The target is a DUF4388 domain-containing protein from unclassified Nitrospirota, or possibly one domain of it: MARIRSFADVLRELHEAKKSGQLFVLVLESSEDLIRIYLKNGEIYYVSYGSATGQDALDIVEYYTFDNATFVEGSTPPAGVVASNFQTEKFISLMAKADKKVRVP

The starting design is an 88-residue minibinder: MPRRLRALYDAASPEEQEMLRAFLDGGVLRSPDDGRKVYFLGNFAVRLEDESEDEYEERIIRHARVLARAAFPGRTRERFDRLFARLD

Predicted complex (target, then binder):
């Protein structure tokens, strides 16, 4: 019944479907801070987590355990944010290798 | 479905049940406030090795509340807040 989905699986689905919008991510290690990932045509262009942004935010996410996420189609970041040209497929592959949390079947 | 969530579901209106199913099983809702599609990716199935059933359910409820607040503006956000507050 229950389906285990990695963070990498979620990102790959959005990437392949060329979705545009905002992905809100919660991890087991924090119950209060959201990881916010913005996609345009399936490509990541802005990331924040608390006060961390860009590559700093991605470096933090690498060590966290994905719990769940919600994607809002069409959502965009506040005005004035600096977009980055992330290598989306490389990041997805990195996250696929990093997801090692022990799970109860 | 965890026990407290099952009780909430059984007492909920049909519309509220649809919202809860989207969170638990995944799905798409269209926000009545702005027409945007909201995708629920449905991954609450994993209980941690050292997590009791009650701790697992509390995490699911807490995370569902946070995600709903982030994803929905306005009246839909308030509706989710009221729905989940019945578990307090």
């Amino acid at each position: 019944m229950a389906r285990i989905r990695s963070f990498a699986d979620v990102l790959r689905e959005l990437h392949e479907a060329k979705k545009s919008g905002q992905l809100f991510v919660l991890v087991l290690e924090s119950s209060e801070d959201l990881i916010r990932i913005y996609l345009k045509n399936g490509e990541i262009y802005y990331v924040s987590y608390g006060s961390a942004t860009g590559q700093d935010a991605l470096d933090i996410v690498e060590y966290y355990t994905f719990d769940n996420a919600t994607f809002v189609e069409g959502s965009t970041p506040p005005a004035g944010v600096v977009a980055s040209n992330f290598q989306t497929e490389k990041f997805i592959s990195l996250m696929a290798k990093a997801d090692k949390k022990v799970r109860v079947p | 479905m965890p026990r407290r969530l099952r009780a909430l579901y059984d007492a909920a209106s049909p519309e509220e049940q649809e919202m809860l199913r989207a969170f638990l099983d995944g799905g798409v809702l269209r926000s009545p406030d702005d027409g945007r599609k909201v995708y629920f990716l449905g991954n609450f199935a994993v209980r941690l090795e050292d997590e009791s059933e009650d701790e697992y359910e509390e995490r699911i409820i807490r995370h569902a509340r946070v995600l709903a607040r982030a994803a929905f503006p306005g009246r839909t956000r308030e509706r989710f807040d009221r729905l989940f507050a019945r578990l307090d």

The site centers on a target strand running from D67 to E73. Binder residues 36 to 41 lie alongside it, the loop that follows reaches target I4 and V104, and the binder's third helix covers target F24, L26 and L28. Every structure and effect on binding here is computed rather than measured. Each mutant is compared with the reference, the best design up to that point.

Is H63N something I'd regret ordering, binding-wise?

Prediction: No, it improves modelled binding and becomes the reference. In the third helix, both histidine and asparagine touch target L26 and hydrogen bond to D67. Asparagine no longer presses against that aspartate, while binder R59 now does. The smaller side chain may preserve the bond while leaving the arginine more room.

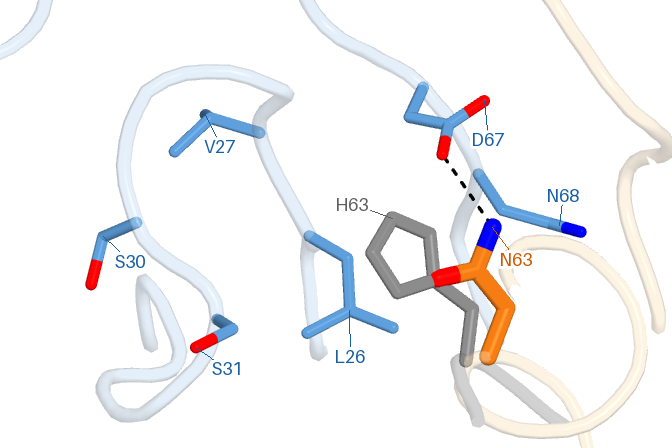
H63N, with the old side chain in gray, the new one in orange, and target residues including L26 and D67 in blue. In every panel, a dashed line is a polar contact in that particular model; a bond that most other predictions lack is treated as absent in the text.

Is the Y39K/L41V mutant worth synthesizing if my goal is tighter binding?

Prediction: No, it is expected to bind worse. On the binder's strand, lysine keeps the backbone bond to target F71 but loses tyrosine's hydrogen bond to K19 and its packing against F71 and E73. Just past the strand, the shorter valine gives up target R5 and T70. Either replacement could be responsible, and neither is kept.

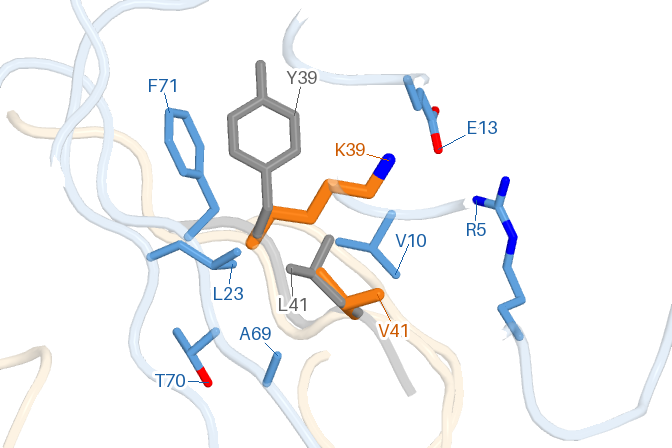
L41V and Y39K near target R5, V10, A69 and F71.

Does L48V/A70R confer improved recognition of the target?

Prediction: No, computed recognition is about the same, so the reference stays. Valine reaches target L28 from the loop just as leucine does. Arginine in the helix keeps target F24 and picks up L34, which binder V66 loses. It also sits near target R36, where repulsion between like charges may offset any gain.

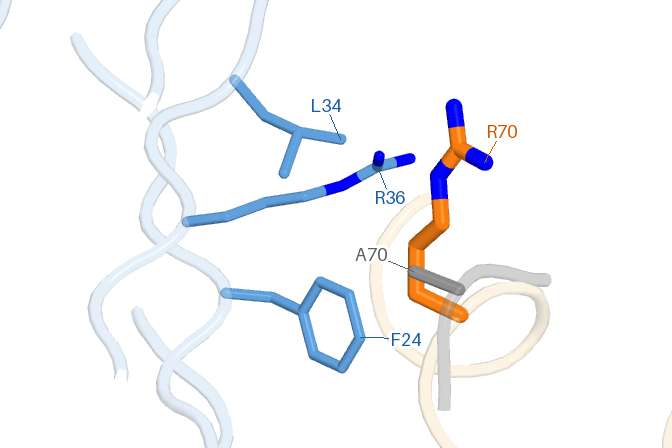
A70R beside target F24, L34 and R36.

Would I regret ordering K37V/N63Y?

Prediction: Probably; predicted binding gets far worse, and the pair is dropped. Valine preserves the strand's backbone bond to target E73. Tyrosine trades the hydrogen bond with target D67 for one to the backbone of V27, and binder F44 loses target S6, F7 and V10. A bulky ring at 63 is the likelier culprit, though it is not tested alone.

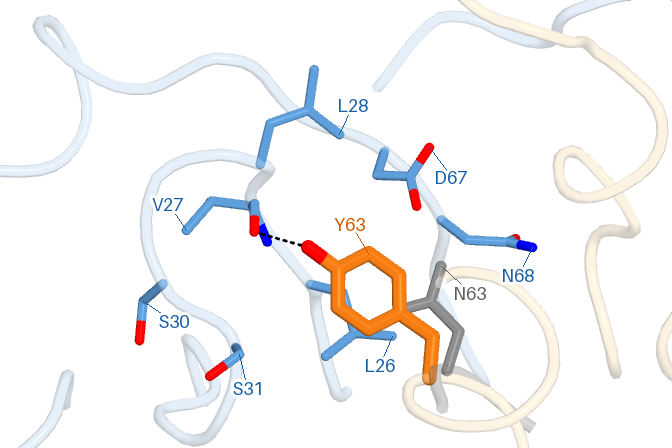
N63Y among target L26, V27 and D67.

Is V46F worth making for tighter binding?

Prediction: Probably not; modelled binding looks unchanged, and the reference holds. Valine in the binder's loop only grazes target I4, whereas phenylalanine lies against I4, R103, V104 and P105. The contacts don't explain why this broader fit brings no benefit.

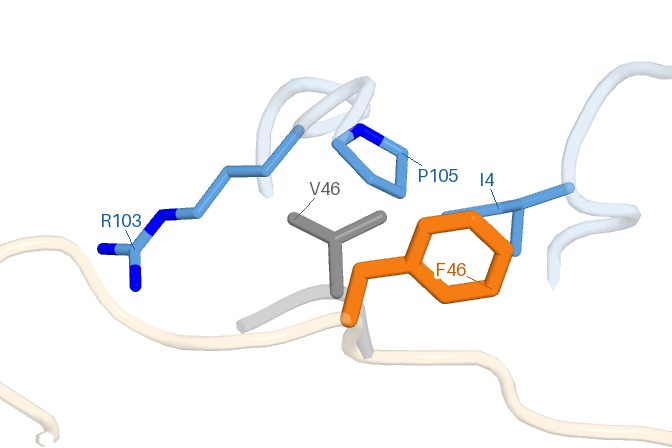
V46F with target I4, R103 and P105.

Does V66M/A70G improve recognition of the target?

Prediction: No, predicted recognition is essentially unaffected, and neither helix replacement is kept. Methionine retains target L26 and L34 and extends to S31, E32 and D33. Glycine loses most of alanine's contact with target F24, and binder L41 slips off target T70. Gains and losses may cancel, or each may matter little.

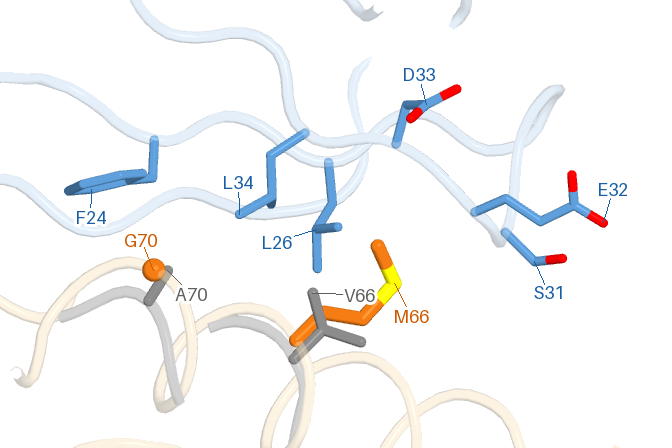
V66M and A70G near target F24, L26, S31 and L34.

Is Y39S/F40I/L41F/L67S an order I'd regret?

Prediction: Not really; computed binding is about level, and the reference stands. Serine 39 keeps only its backbone bond to target F71, and isoleucine 40 loosens from target T70. Phenylalanine 41 gains target F71 but loses R5 and T70. In the helix, serine 67 exchanges broad packing for a hydrogen bond to target N68. A new salt bridge from binder K37 to target E73 may help compensate.

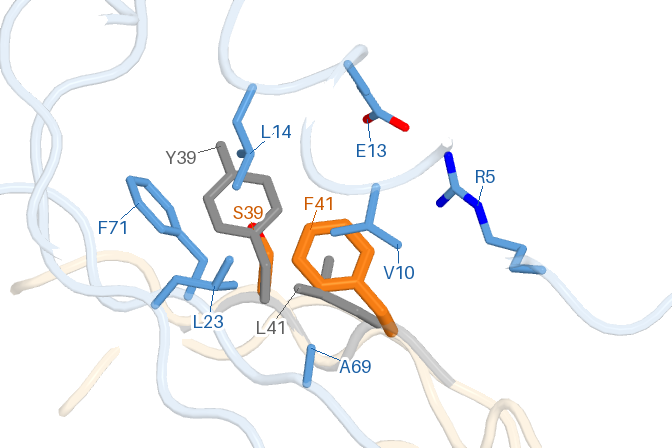
L41F and Y39S near target V10, A69 and F71.

Is Y39Q/A45I worth synthesizing for a tighter hold?

Prediction: Probably not; expected binding barely moves, so the pair is left behind. Glutamine loses tyrosine's side-chain contacts but maintains the backbone bond to target F71. Isoleucine in the loop adds target L28 and T65 to alanine's contact with D67. Either the tyrosine ring is dispensable or the added packing makes up for it.

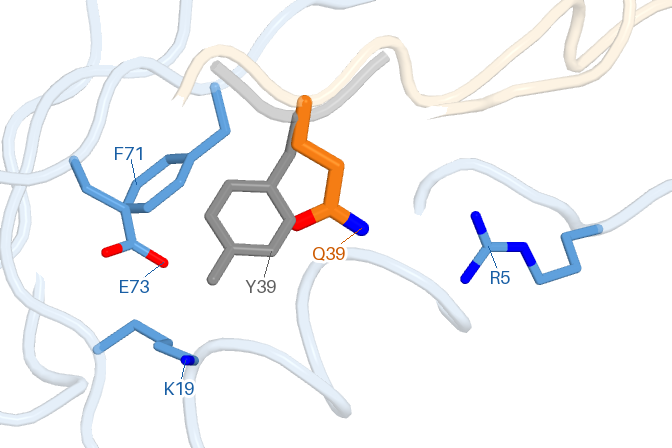
Y39Q beside target K19, F71 and E73.

Does F40L/L41F confer better recognition?

Prediction: Yes, modelled recognition improves, and this becomes the reference, with H63N still in place. Leucine 40 maintains the strand's contact with target T70. Phenylalanine 41 loses the backbone bonds to target R5 and A69 but adds F71 to its packing on V10, A69 and T70. The ring plausibly fills this hydrophobic patch better, although the credit belongs to the pair.

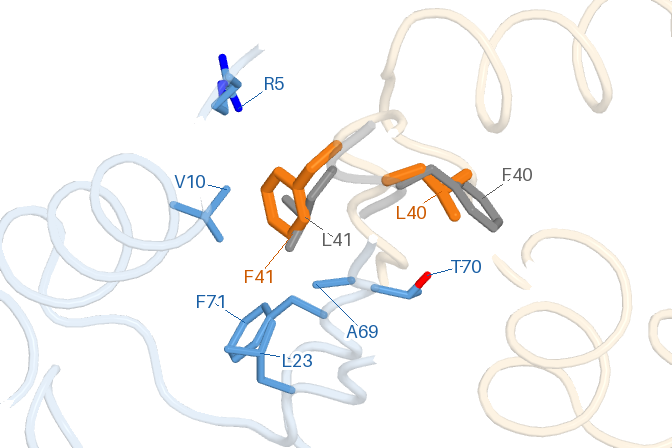
L41F and F40L with target V10, A69, T70 and F71.

Would I be sorry to order R36S/V38I/F44G/E49Q?

Prediction: Probably; computed binding gets worse, and the reference stays. Both strand replacements weaken contact with target V72. In the loop, glycine keeps the backbone bond to target D67 but removes a ring nestled among R5, S6, F7, V10 and F66 through A69. Glutamine 49 loses only a faint touch on target V104. Lost packing is a plausible cause, but no single replacement can be blamed.

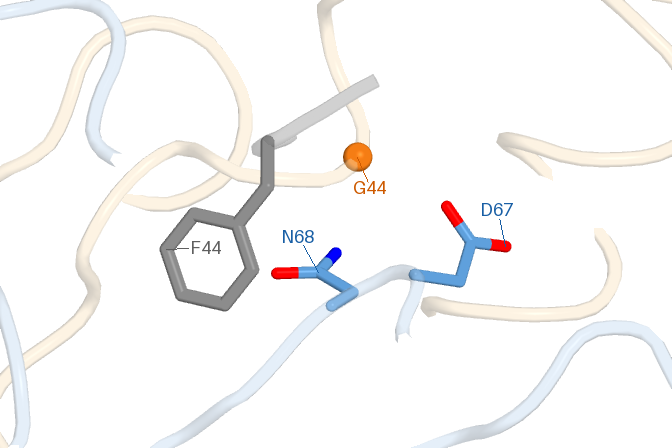
F44G near target D67 and N68, with the old binder overlaid on the new pose.

Is R59W/L67Y worth making if I want tighter binding?

Prediction: No, it is predicted to bind far worse and is discarded. The mutant cannot be placed reliably on the target, so its contacts are unknown. In the reference helix, R59 forms a salt bridge with target D67, and L67 nestles against target F24, L26 and N68 through T70. Tryptophan cannot supply that charge, and tyrosine may be too large for leucine's place.

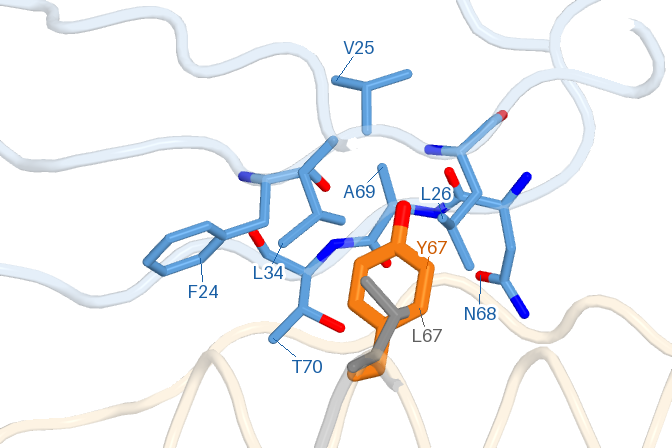
L67Y, overlaid on the earlier design's pose, near target F24, L26 and N68.

Does F41L/F44G help the binder recognize its target?

Prediction: No, modelled recognition is about the same, and the reference is retained. Leucine 41 rests only on target A69, and glycine 44 merely skims target R3, D67 and N68. The contacts don't explain how the loop can shed both rings at so little cost.

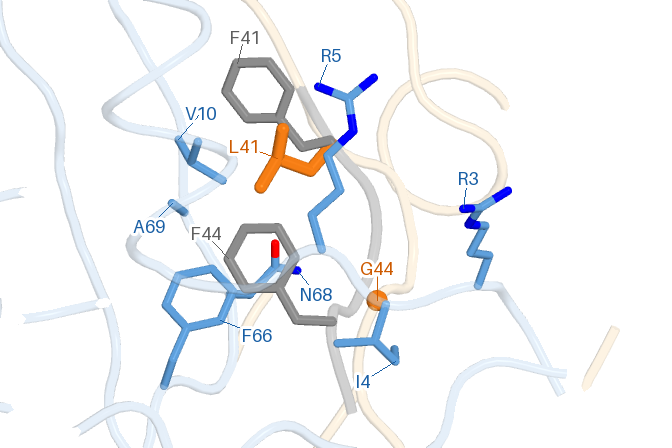
F44G and F41L near target V10, N68 and A69, with the old binder overlaid on the new pose.

Is P2F/N43A/F44A/V46F something I'd regret ordering?

Prediction: Not really; expected binding is roughly unchanged, and the set is not carried forward. Binder position 2 has no lasting target contact either way. Alanine 43 loses a hydrogen bond to target N68, while the backbone of binder G42 gains one. Alanine 44 and phenylalanine 46 touch the target only lightly. Again, the F44 ring seems less essential than its contacts suggest.

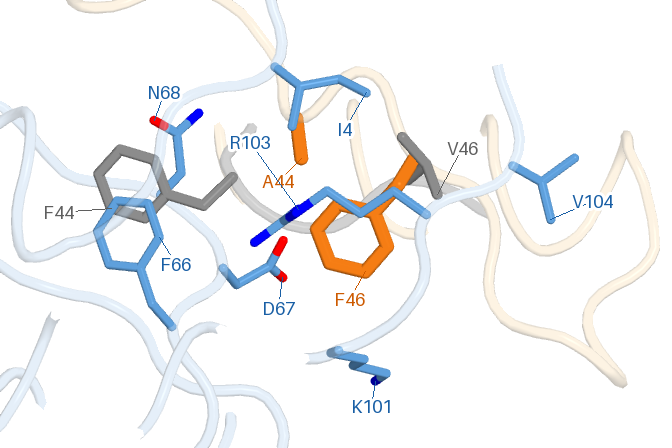
F44A and V46F near target F66, D67, N68 and V104.

Is L40F/N43A/V46F/A68T worth synthesizing for tighter binding?

Prediction: Yes, likely worth it; predicted binding improves, and all four enter the reference. Position 40 returns to phenylalanine, still against target T70. Alanine 43 gives up the hydrogen bond to target N68, phenylalanine 46 spans target I4 and V104, and threonine 68 in the helix makes no stable contact. The added loop packing may help in this setting, but V46F alone is neutral in an earlier reference, so the cause remains open.

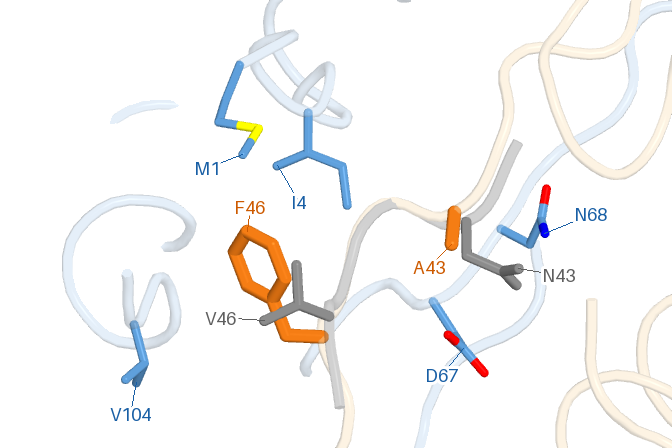
V46F and N43A with target I4, N68 and V104.

Does F46Y confer improved recognition?

Prediction: No, computed recognition hardly changes, so phenylalanine stays. Tyrosine keeps target I4, swaps V104 for R103 and adds a backbone bond to V102, which binder L48 now also touches. This loop position seems to accommodate either ring.

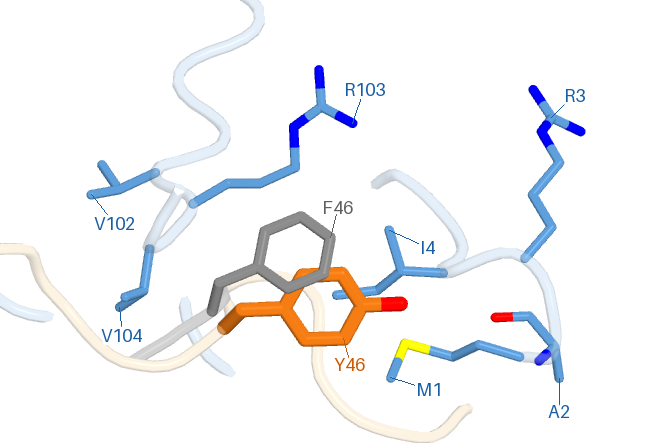
F46Y among target I4, V102, R103 and V104.

Would I regret ordering R59K?

Prediction: Probably; modelled binding gets worse, and arginine is kept. Lysine still reaches target L28 from the helix but loses the salt bridge to D67, and binder F44 loses target S6, F7 and V10. Positive charge alone appears insufficient; arginine's longer reach and forked tip may be what engage the aspartate.

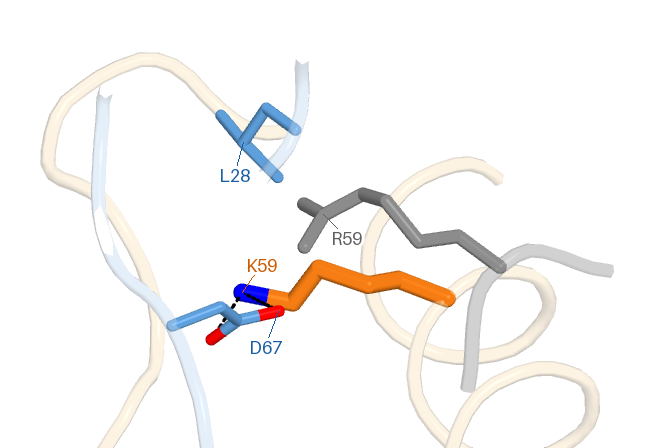
R59K beside target L28 and D67.

Is Y39T/F41L/A45P/A71E worth making for stronger binding?

Prediction: No, it is expected to bind far worse, and the reference stands. No trustworthy bound arrangement emerges, so any explanation is tentative. The mutant removes two rings that meet target F71, adds a proline that may distort the loop, and puts a charge on the helix near target F24 and V72.

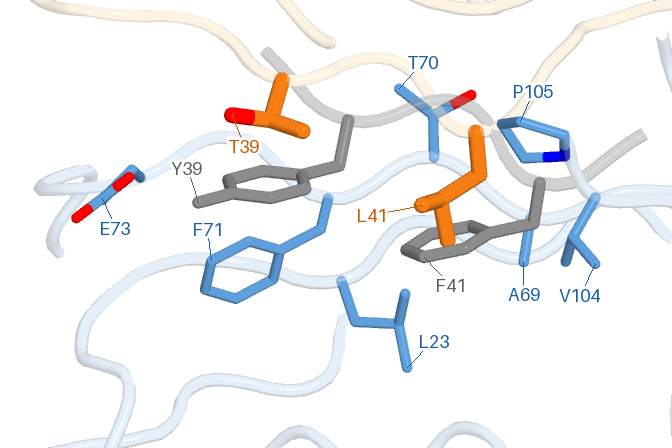
F41L and Y39T, overlaid on the earlier design's pose, near target A69, F71 and E73.

The best design overall carries L41F, N43A, V46F, H63N and A68T. It has a confidently modelled interface and is predicted to bind far better than the start: MPRRLRALYDAASPEEQEMLRAFLDGGVLRSPDDGRKVYFFGAFAFRLEDESEDEYEERIIRNARVLTRAAFPGRTRERFDRLFARLD

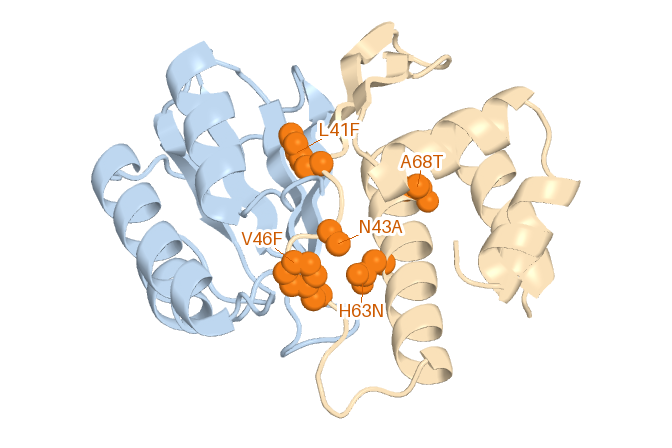
The whole final complex, with the target in pale blue, the binder in pale orange, and side chains that differ from the start as orange spheres.

The predictions favor a binder that pairs its backbone at positions 37 and 39 with target E73 and F71, and meets target D67 with arginine at 59 and a compact hydrogen-bonding asparagine at 63. Those two side chains have the clearest support, since each is tested alone. Around them, binder V66, L67 and A70 cover the hydrophobic surface of target F24, L26 and L34.

In the loop, the favored design has phenylalanines at 41, 44 and 46, facing target F71, V10 and I4 respectively. That evidence is softer: the rings at 41 and 46 accompany gains only in combinations, and the one at 44 can sometimes go without a predicted cost. Binder positions 48, 66 and 70 appear tolerant of the alternatives tried.

The predictions argue against lysine at 59 and, with less certainty about individual blame, against large aromatics at 59, 63 or 67. They also counsel care in stripping packing from the strand and loop together, and in assuming that a side chain that touches more of the target makes a better binder.